# Nanobody substitutions against a Staphylococcus aureus pathogenicity island protein

Target, a pathogenicity island protein (possibly one domain of it): MRKQVIITKTVVGWYNIKDTQHNLMLNIPPKVFEHYFPDVSKDVQVACLEMDLSKITEIKIRKR

Starting nanobody, numbered sequentially: QVQLVESGGGSVQAGGSLRLSCAASGYISSNQIFAWFRQAPGKGDERVAVIIRAFGVTNYADSVKGRFTISQDNAKNTVYLQMNSLKPEDTALYYCASAQLRDYEEDIDNWGQGTQVTVSS

Co-folded model of the target and the binder:
């Protein structure tokens, strides 16, 4: 599921991923963002990109 | 802490449909994940479906693809599992679980008591 999104960083380095057409937002820490989207520059502050958001569903969820 | 209450389980004949609900309460974050798991008699837990609350991105176990649909109603903080074309092999305790995108591997933060689904031939 590729979407056009706007990426911003917060002052603490977390990423906001926004779908401006649907007013949706995902806020995630840098290690999660960098794991799933390694091709995006770590120096980005604001960018408009096309991303495959389905990669995030590869997260492993474990019973403790 | 998110609290989860499942409902909608029951008995149905093969080929039938059921819709499970998972009502979530407490703090629900922008990076929230919900999932449905099931535990069949004598088997371990299987992750049936996952939804990432932001963007509604979903994935499914191969055993249920094309038959089950996970969805959400964010106004009601409720996650659903629509189960169609049910088979006796789908008989299990179904429970929903919550986690957050804090890491690329996560432990479940909480899960509900579960709701029984029984499919008879």
């Amino acid at each position: 599921m590729r979407k056009q999104v706007i990426i911003t960083k917060t002052v603490v380095g977390w990423y906001n991923i926004k779908d401006t057409q649907h007013n949706l937002m995902l806020n995630i820490p840098p290690k999660v963002f960098e794991h799933y989207f390694p091709d995006v520059s770590k120096d980005v502050q604001v960018a408009c990109l096309e991303m495959d958001l389905s990669k995030i569903t590869e997260i492993k969820i474990r019973k403790r | 802490q998110v609290q989860l209450v499942e409902s909608g389980g029951g008995s149905v004949q093969a080929g039938g449909s059921l819709r499970l609900s998972c009502a979530a309460s407490g703090y629900i974050s922008s990076n929230q994940i919900f999932a449905w798991f099931r535990q069949a008699p004598g088997k371990g837990d299987e992750r049936v479906a996952v939804i990432i609350r932001a963007f509604g991105v979903t994935n499914y176990a191969d055993s249920v693809k094309g038959r089950f649909t996970i969805s959400q109603d964010n106004a009601k903080n409720t996650v659903y599992l629509q189960m169609n074309s049910l088979k006796p092999e789908d008989t299990a305790l179904y429970y929903c679980a919550s986690a957050q995108l804090r890491d690329y591997e996560e432990d479940i933060d909480n899960w509900g008591q579960g709701t029984q689904v029984t499919v008879s031939s």

All structures and binding outcomes here are computed, not measured.

## Ser30→Gly/Arg102→Trp

Ser30 in CDR1 grazes target Met25 and Leu26, while Arg102 in CDR3 brushes target Pro29, Lys31 and Val32. The candidate is predicted to impair binding severely, so the starting design remains the parent. No reliable pose emerges to explain the loss.

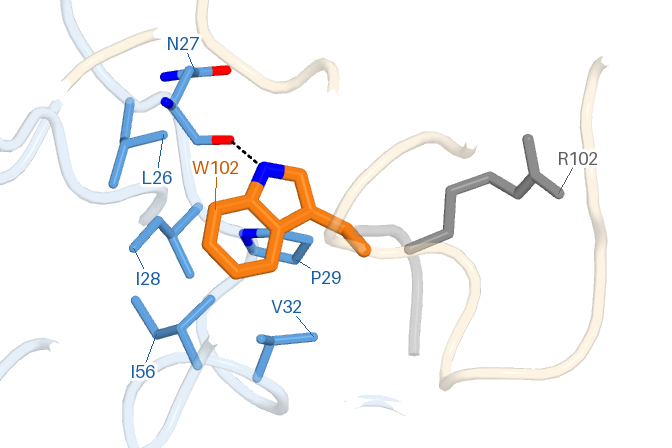
Arg102→Trp near target Pro29 and Val32, with the old side chain gray, the new one orange and target residues blue. These views use one predicted model apiece and draw its polar contacts as dashes; some don't hold up in repeat predictions, and the text doesn't count them.

## Ser30→Arg/Val57→Tyr

Ser30 lies at the interface's edge, and Val57 in CDR2 rests against target Met1, Leu53, Ser54 and Thr57. This pair comes out behind in the prediction, with its placement uncertain. Tyrosine may be too bulky for position 57, though arginine could also contribute.

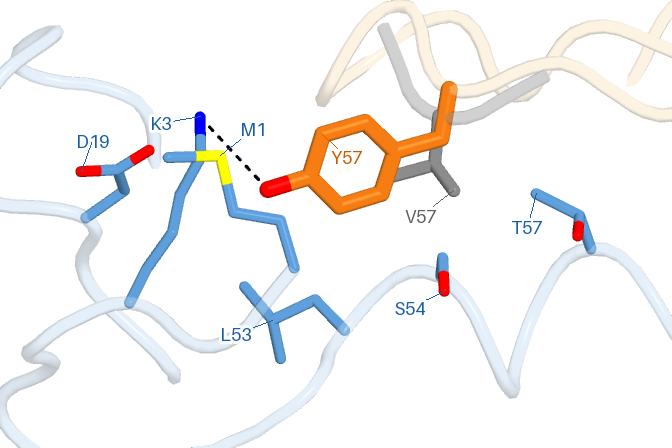
Val57→Tyr beside target Met1, Leu53, Ser54 and Thr57.

## Arg102→Tyr/Ile108→Val

Arg102 makes only glancing contacts. Ile108 in CDR3 lies along target Ile61, Arg62 and Lys63, pairing backbones with Arg62. Predicted binding is essentially unchanged, and the parent stays. Tyr102 reaches target Trp14 while Val108 loosens its hold, so gain and loss may cancel.

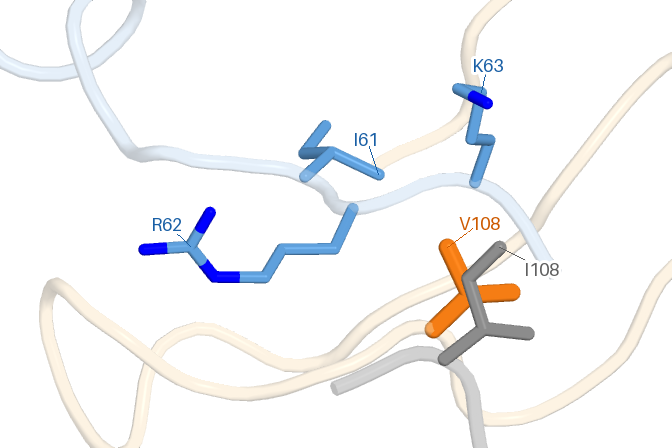
Ile108→Val beside target Ile61, Arg62 and Lys63.

## Ile52→Leu/Tyr104→Glu/Ile108→Val

Ile52 in CDR2 contacts target Ile56 and Thr57. In CDR3, Tyr104 meets target His35 and Tyr36, and Tyr104 and Ile108 form backbone hydrogen bonds with target Lys60 and Arg62, respectively. The combination is predicted to destabilize the complex. Without a dependable pose, no substitution can be singled out.

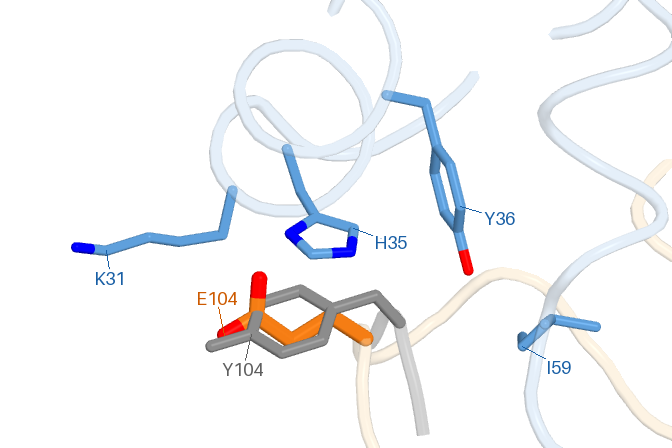
Tyr104→Glu near target His35 and Tyr36.

## Gln32→Tyr/Glu106→Val

Gln32 in CDR1 has no steady partner. Glu106 in CDR3 touches target Ile59 and pairs its backbone with target Lys60 and Arg62. The candidate is predicted to improve binding and becomes the parent.

Val106 keeps the pairing and adds target Ile61, while Tyr32 still has no lasting contact. Binder Asp107 gains a salt bridge to target Arg64. Valine favors extended backbones and suits the two isoleucines, a plausible explanation, although it is not tested alone.

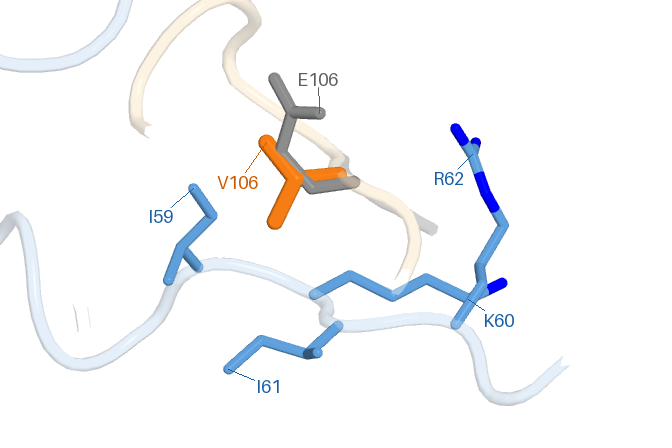
Glu106→Val among target Ile59, Lys60, Ile61 and Arg62.

## Ile52→Leu/Phe55→Tyr/Tyr104→Phe

Ile52 sits against target Ile56 and Thr57, and Tyr104 against target His35 and Tyr36. Phe55 in CDR2 nestles among target Lys3, Ile17, Asp19, Leu24, Leu26 and Leu53. This candidate comes out far behind in the prediction and finds no convincing pose. The largely hydrophobic pocket around position 55 may tolerate a hydroxyl poorly.

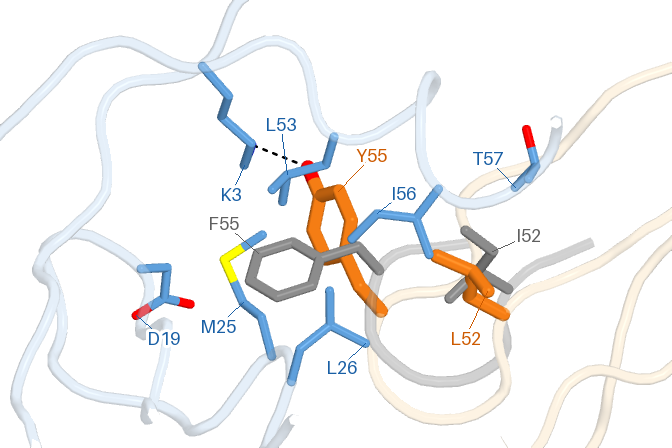
Phe55→Tyr and Ile52→Leu near target Leu26, Leu53 and Ile56.

## Ala54→Leu/Arg102→Met/Asp107→Tyr

Ala54 in CDR2 touches target Leu26, Arg102 is loosely engaged, and Asp107 forms salt bridges with target Arg62 and Arg64. The substitutions are predicted to impair binding. Met102 reaches target Trp14, but Leu54 only skims target Leu24. Tyr107 lies against both arginines without balancing their charge, which probably contributes to the loss.

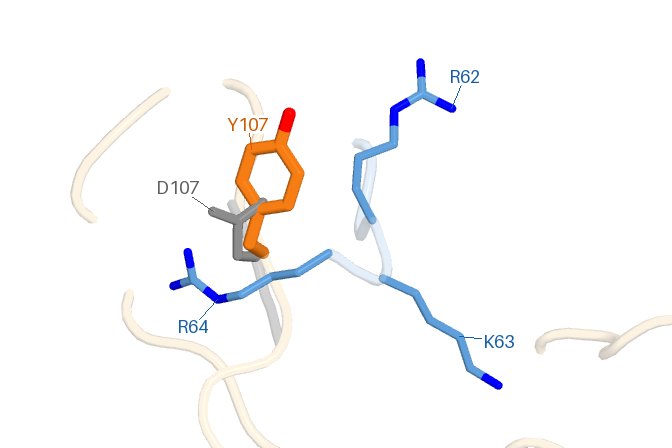
Asp107→Tyr beside target Arg62, Lys63 and Arg64.

## Asn59→Arg/Asp103→Asn

Asn59 in CDR2 hydrogen-bonds to target Thr57, and Asp103 in CDR3 forms a salt bridge with target Lys31. The prediction puts this pair behind the parent. Arg59 trades its hydrogen bond for a salt bridge to target Glu58, while neutral Asn103 merely touches Lys31. Binder Asp107 also loses its bridge to target Arg64. The new ion pair apparently does not repay these losses.

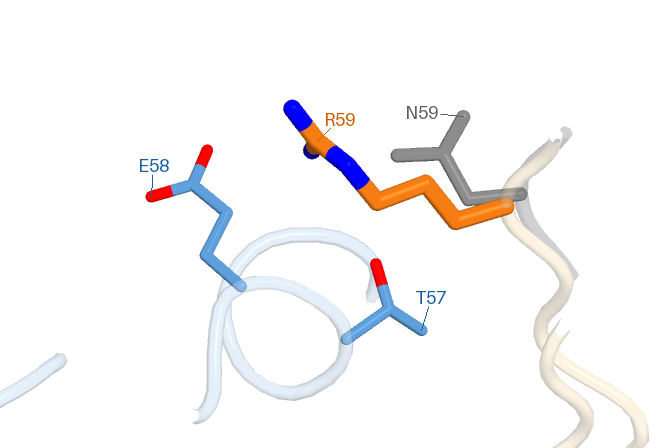
Asn59→Arg beside target Thr57 and Glu58.

## Ala54→Gly/Leu101→Tyr/Asp103→Met

Ala54 and CDR3's Leu101 both contact target Leu26, with Leu101 also reaching target Ile28 and Ile56. Asp103 pairs with target Lys31. The complex is predicted to be strongly destabilized, and no trustworthy pose results. Lost charge pairing, a missing methyl group or crowding at position 101 could each contribute.

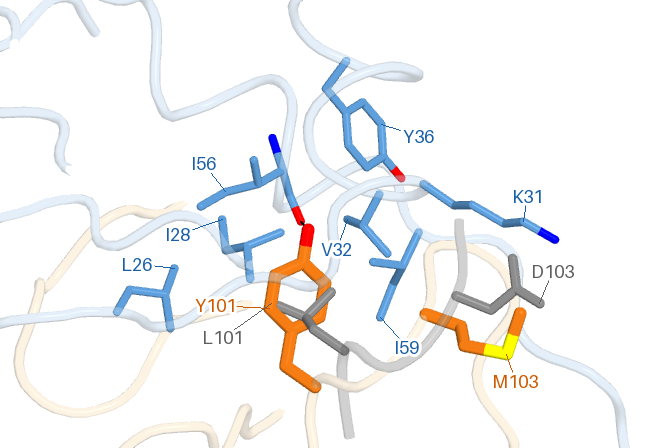
Leu101→Tyr and Asp103→Met near target Ile28, Lys31 and Ile56.

## Ser30→Gly/Val57→Lys/Asp107→Leu

In this parent, Ser30 hydrogen-bonds to the backbone of target Met25. Val57 contacts target Leu53, Ser54 and Thr57, and Asp107 bridges target Arg62 and Arg64. The candidate is predicted to impair binding sharply, with no settled pose. Adding a positive charge and removing a negative one probably suits this basic target poorly.

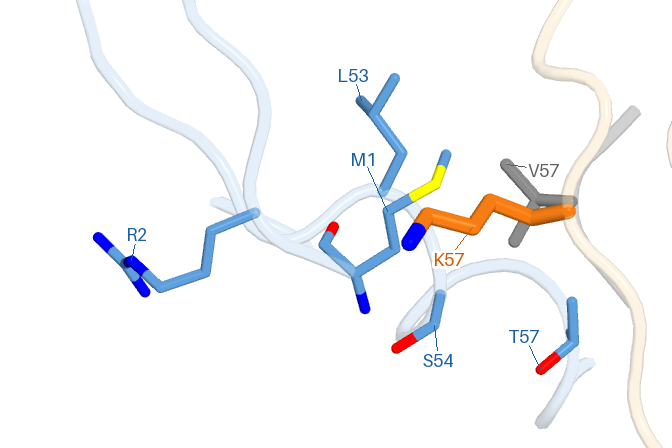
Val57→Lys, laid onto the parent's pose, near target Met1, Arg2, Leu53 and Thr57.

## Ile52→Leu/Val57→Pro/Tyr104→Glu

Ile52 and Val57 cover the target helix spanning Leu53 to Thr57. Tyr104 rests on target His35 and Tyr36, bonding to the latter through its own backbone. This candidate comes out ahead in the prediction and is the new parent.

Leu52 contacts target Leu26 and Ile56, Pro57 adds target Met1, and Glu104 keeps His35 and the backbone bond. Proline may steady CDR2, and glutamate may suit the target's positive charge. Leu52 and Glu104 fared poorly in an earlier combination, so context evidently matters.

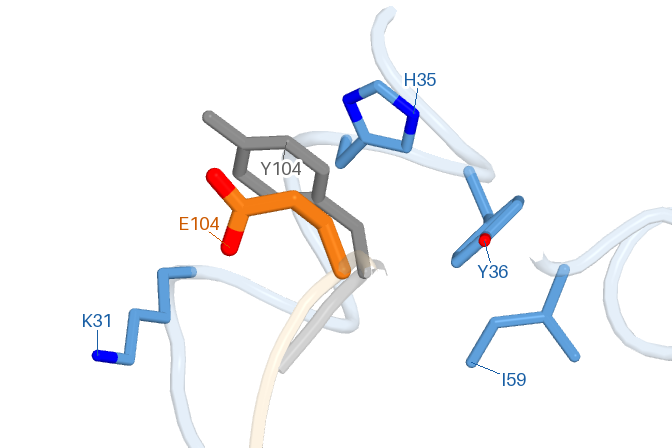
Tyr104→Glu near target Lys31, His35 and Tyr36.

## Phe55→Trp/Pro57→Leu

Phe55 now sits among target Lys3, Val5, Ile17, Asp19, Met25 and Leu53, while Pro57 meets target Met1, Leu53, Ser54 and Thr57. A large destabilization of the complex is predicted. Trp55 keeps Ile17 and Leu53 but shifts toward target Leu24 and Leu26, and Leu57 loses Ser54 and Thr57. The larger side chains seem to unseat CDR2.

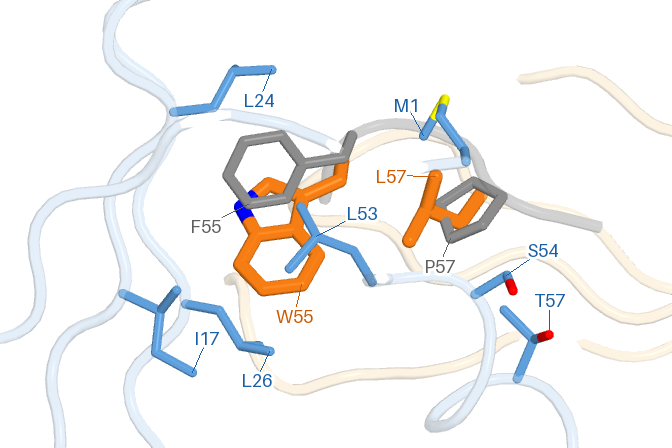
Phe55→Trp and Pro57→Leu near target Met1, Ile17, Leu26 and Leu53.

## Asn31→Leu/Thr58→Tyr/Glu104→Met

Asn31 in CDR1 hydrogen-bonds to the backbone of target Asn27, Thr58 in CDR2 grazes target Thr57, and Glu104 contacts target His35. The candidate falls far behind in the prediction, without a credible pose. Leucine cannot make Asn31's side-chain hydrogen bond, one possible cause among several.

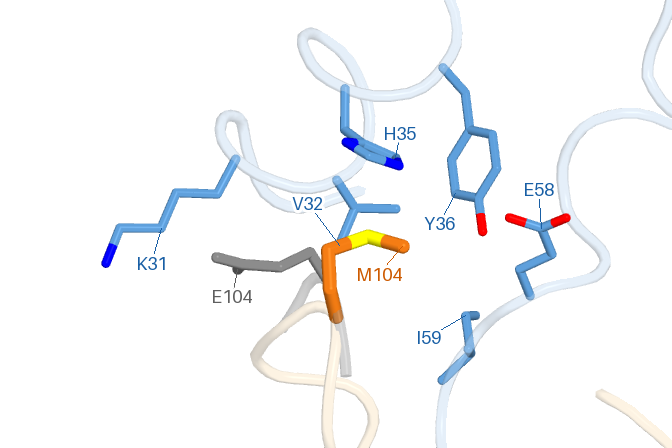
Glu104→Met near target Lys31, His35 and Tyr36.

## Asn31→Leu/Leu52→Val/Arg102→Tyr

Asn31 bonds to target Asn27, Leu52 lies against target Leu26 and Ile56, and Arg102 remains peripheral. These substitutions are predicted to impair binding. Val52 retains both partners and Tyr102 makes little contact, but Leu31 disengages and binder Ser30 loses its bond to target Met25. Binder Tyr32 takes over the bond to Asn27, apparently without compensating fully.

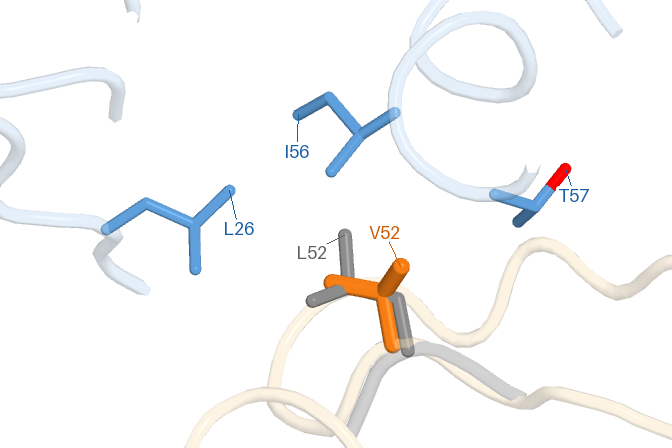
Leu52→Val beside target Leu26, Ile56 and Thr57.

## Asn31→Phe/Ile33→Thr/Leu52→Pro

Asn31 anchors CDR1 to target Asn27, neighboring Ile33 touches target Ile61, and Leu52 covers target Leu26 and Ile56. The trio is predicted to destabilize the complex greatly, leaving its arrangement unresolved. Losing a hydrogen bond and hydrophobic surface may matter, and proline could distort the strand entering CDR2.

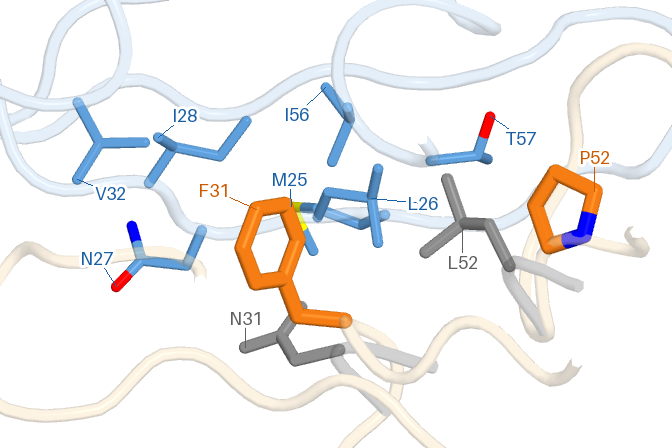
Asn31→Phe and Leu52→Pro near target Leu26, Asn27 and Ile56.

## Asn31→Thr/Phe55→His/Glu104→Val

Asn31 holds the backbone of target Asn27, Phe55 fills the pocket around target Ile17 and Leu53, and Glu104 meets target His35 and Tyr36. Binding is predicted to be heavily impaired. Thr31 loses its hydrogen bond, and Val104 touches target Lys31 and His35 but no longer bonds to Tyr36. His55 only brushes target His22 and Leu24, suggesting that the pocket needs a less polar ring.

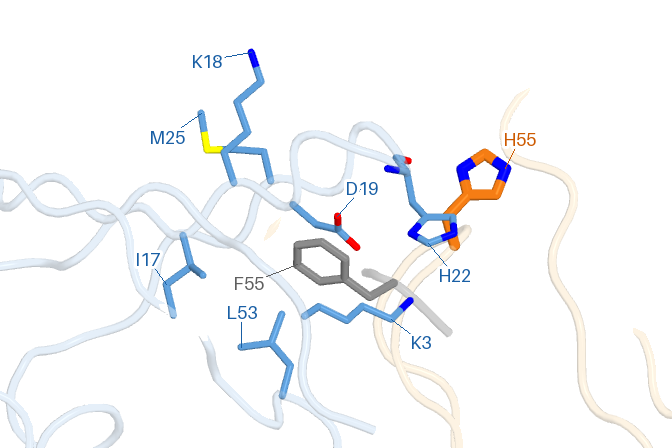
Phe55→His near target Ile17, His22, Met25 and Leu53.

## Ser30→Gly/Arg102→Trp/Ile108→Val

Ser30 bonds to the backbone of target Met25, Arg102 skims target Pro29, Lys31 and Val32, and Ile108 contacts target Ile61. The candidate is predicted to stabilize the complex and replaces the parent.

Gly30 gives up its hydrogen bond, Trp102 rests against target Trp14, and Val108 pairs backbones with target Arg62 while touching Lys63. Aromatic packing and fuller strand pairing may explain the gain. Yet Ser30→Gly/Arg102→Trp fared very poorly in the starting design, so the benefit likely depends on Val108 or the substitutions adopted since.

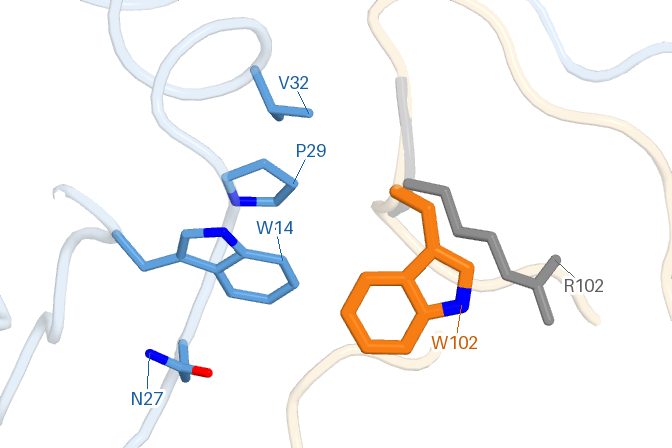
Arg102→Trp near target Trp14, Asn27, Pro29 and Val32.

## The final design

The best design carries Ser30→Gly/Gln32→Tyr/Ile52→Leu/Val57→Pro/Arg102→Trp/Tyr104→Glu/Glu106→Val/Ile108→Val. It comes out far ahead of the start in the prediction, with moderate confidence in its modelled interface.

Final sequence: QVQLVESGGGSVQAGGSLRLSCAASGYISGNYIFAWFRQAPGKGDERVAVILRAFGPTNYADSVKGRFTISQDNAKNTVYLQMNSLKPEDTALYYCASAQLWDEEVDVDNWGQGTQVTVSS

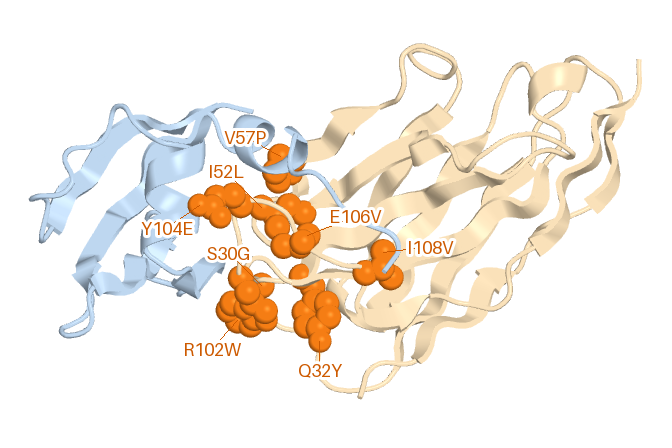
The final complex, with the target pale blue, the binder pale orange and substituted side chains as orange spheres.

## What the predictions favor

The predictions favor a CDR3 that pairs backbones with target Lys60 and Arg62, with valines at binder positions 106 and 108. Acidic side chains complement the target's basic ones: binder Asp103 meets Lys31, Glu105 and Asp107 meet Arg62, and framework Asp45 meets Lys63.

Hydrophobic contacts need a close fit. Binder Phe55 suits the pocket around target Ile17 and Leu53, with compact Ala54 and Pro57 nearby. Binder Leu52 and Leu101 cover target Leu26, Ile28 and Ile56, and Trp102 can reach target Trp14. Binder Asn31 supplies a hydrogen bond to the backbone of target Asn27.

The predictions argue against replacing binder Phe55 or Asn31, placing long or bulky side chains at 57, and neutralizing Asp103 or Asp107. These lessons all come from combined substitutions, and the same substitution can fare differently in another parent.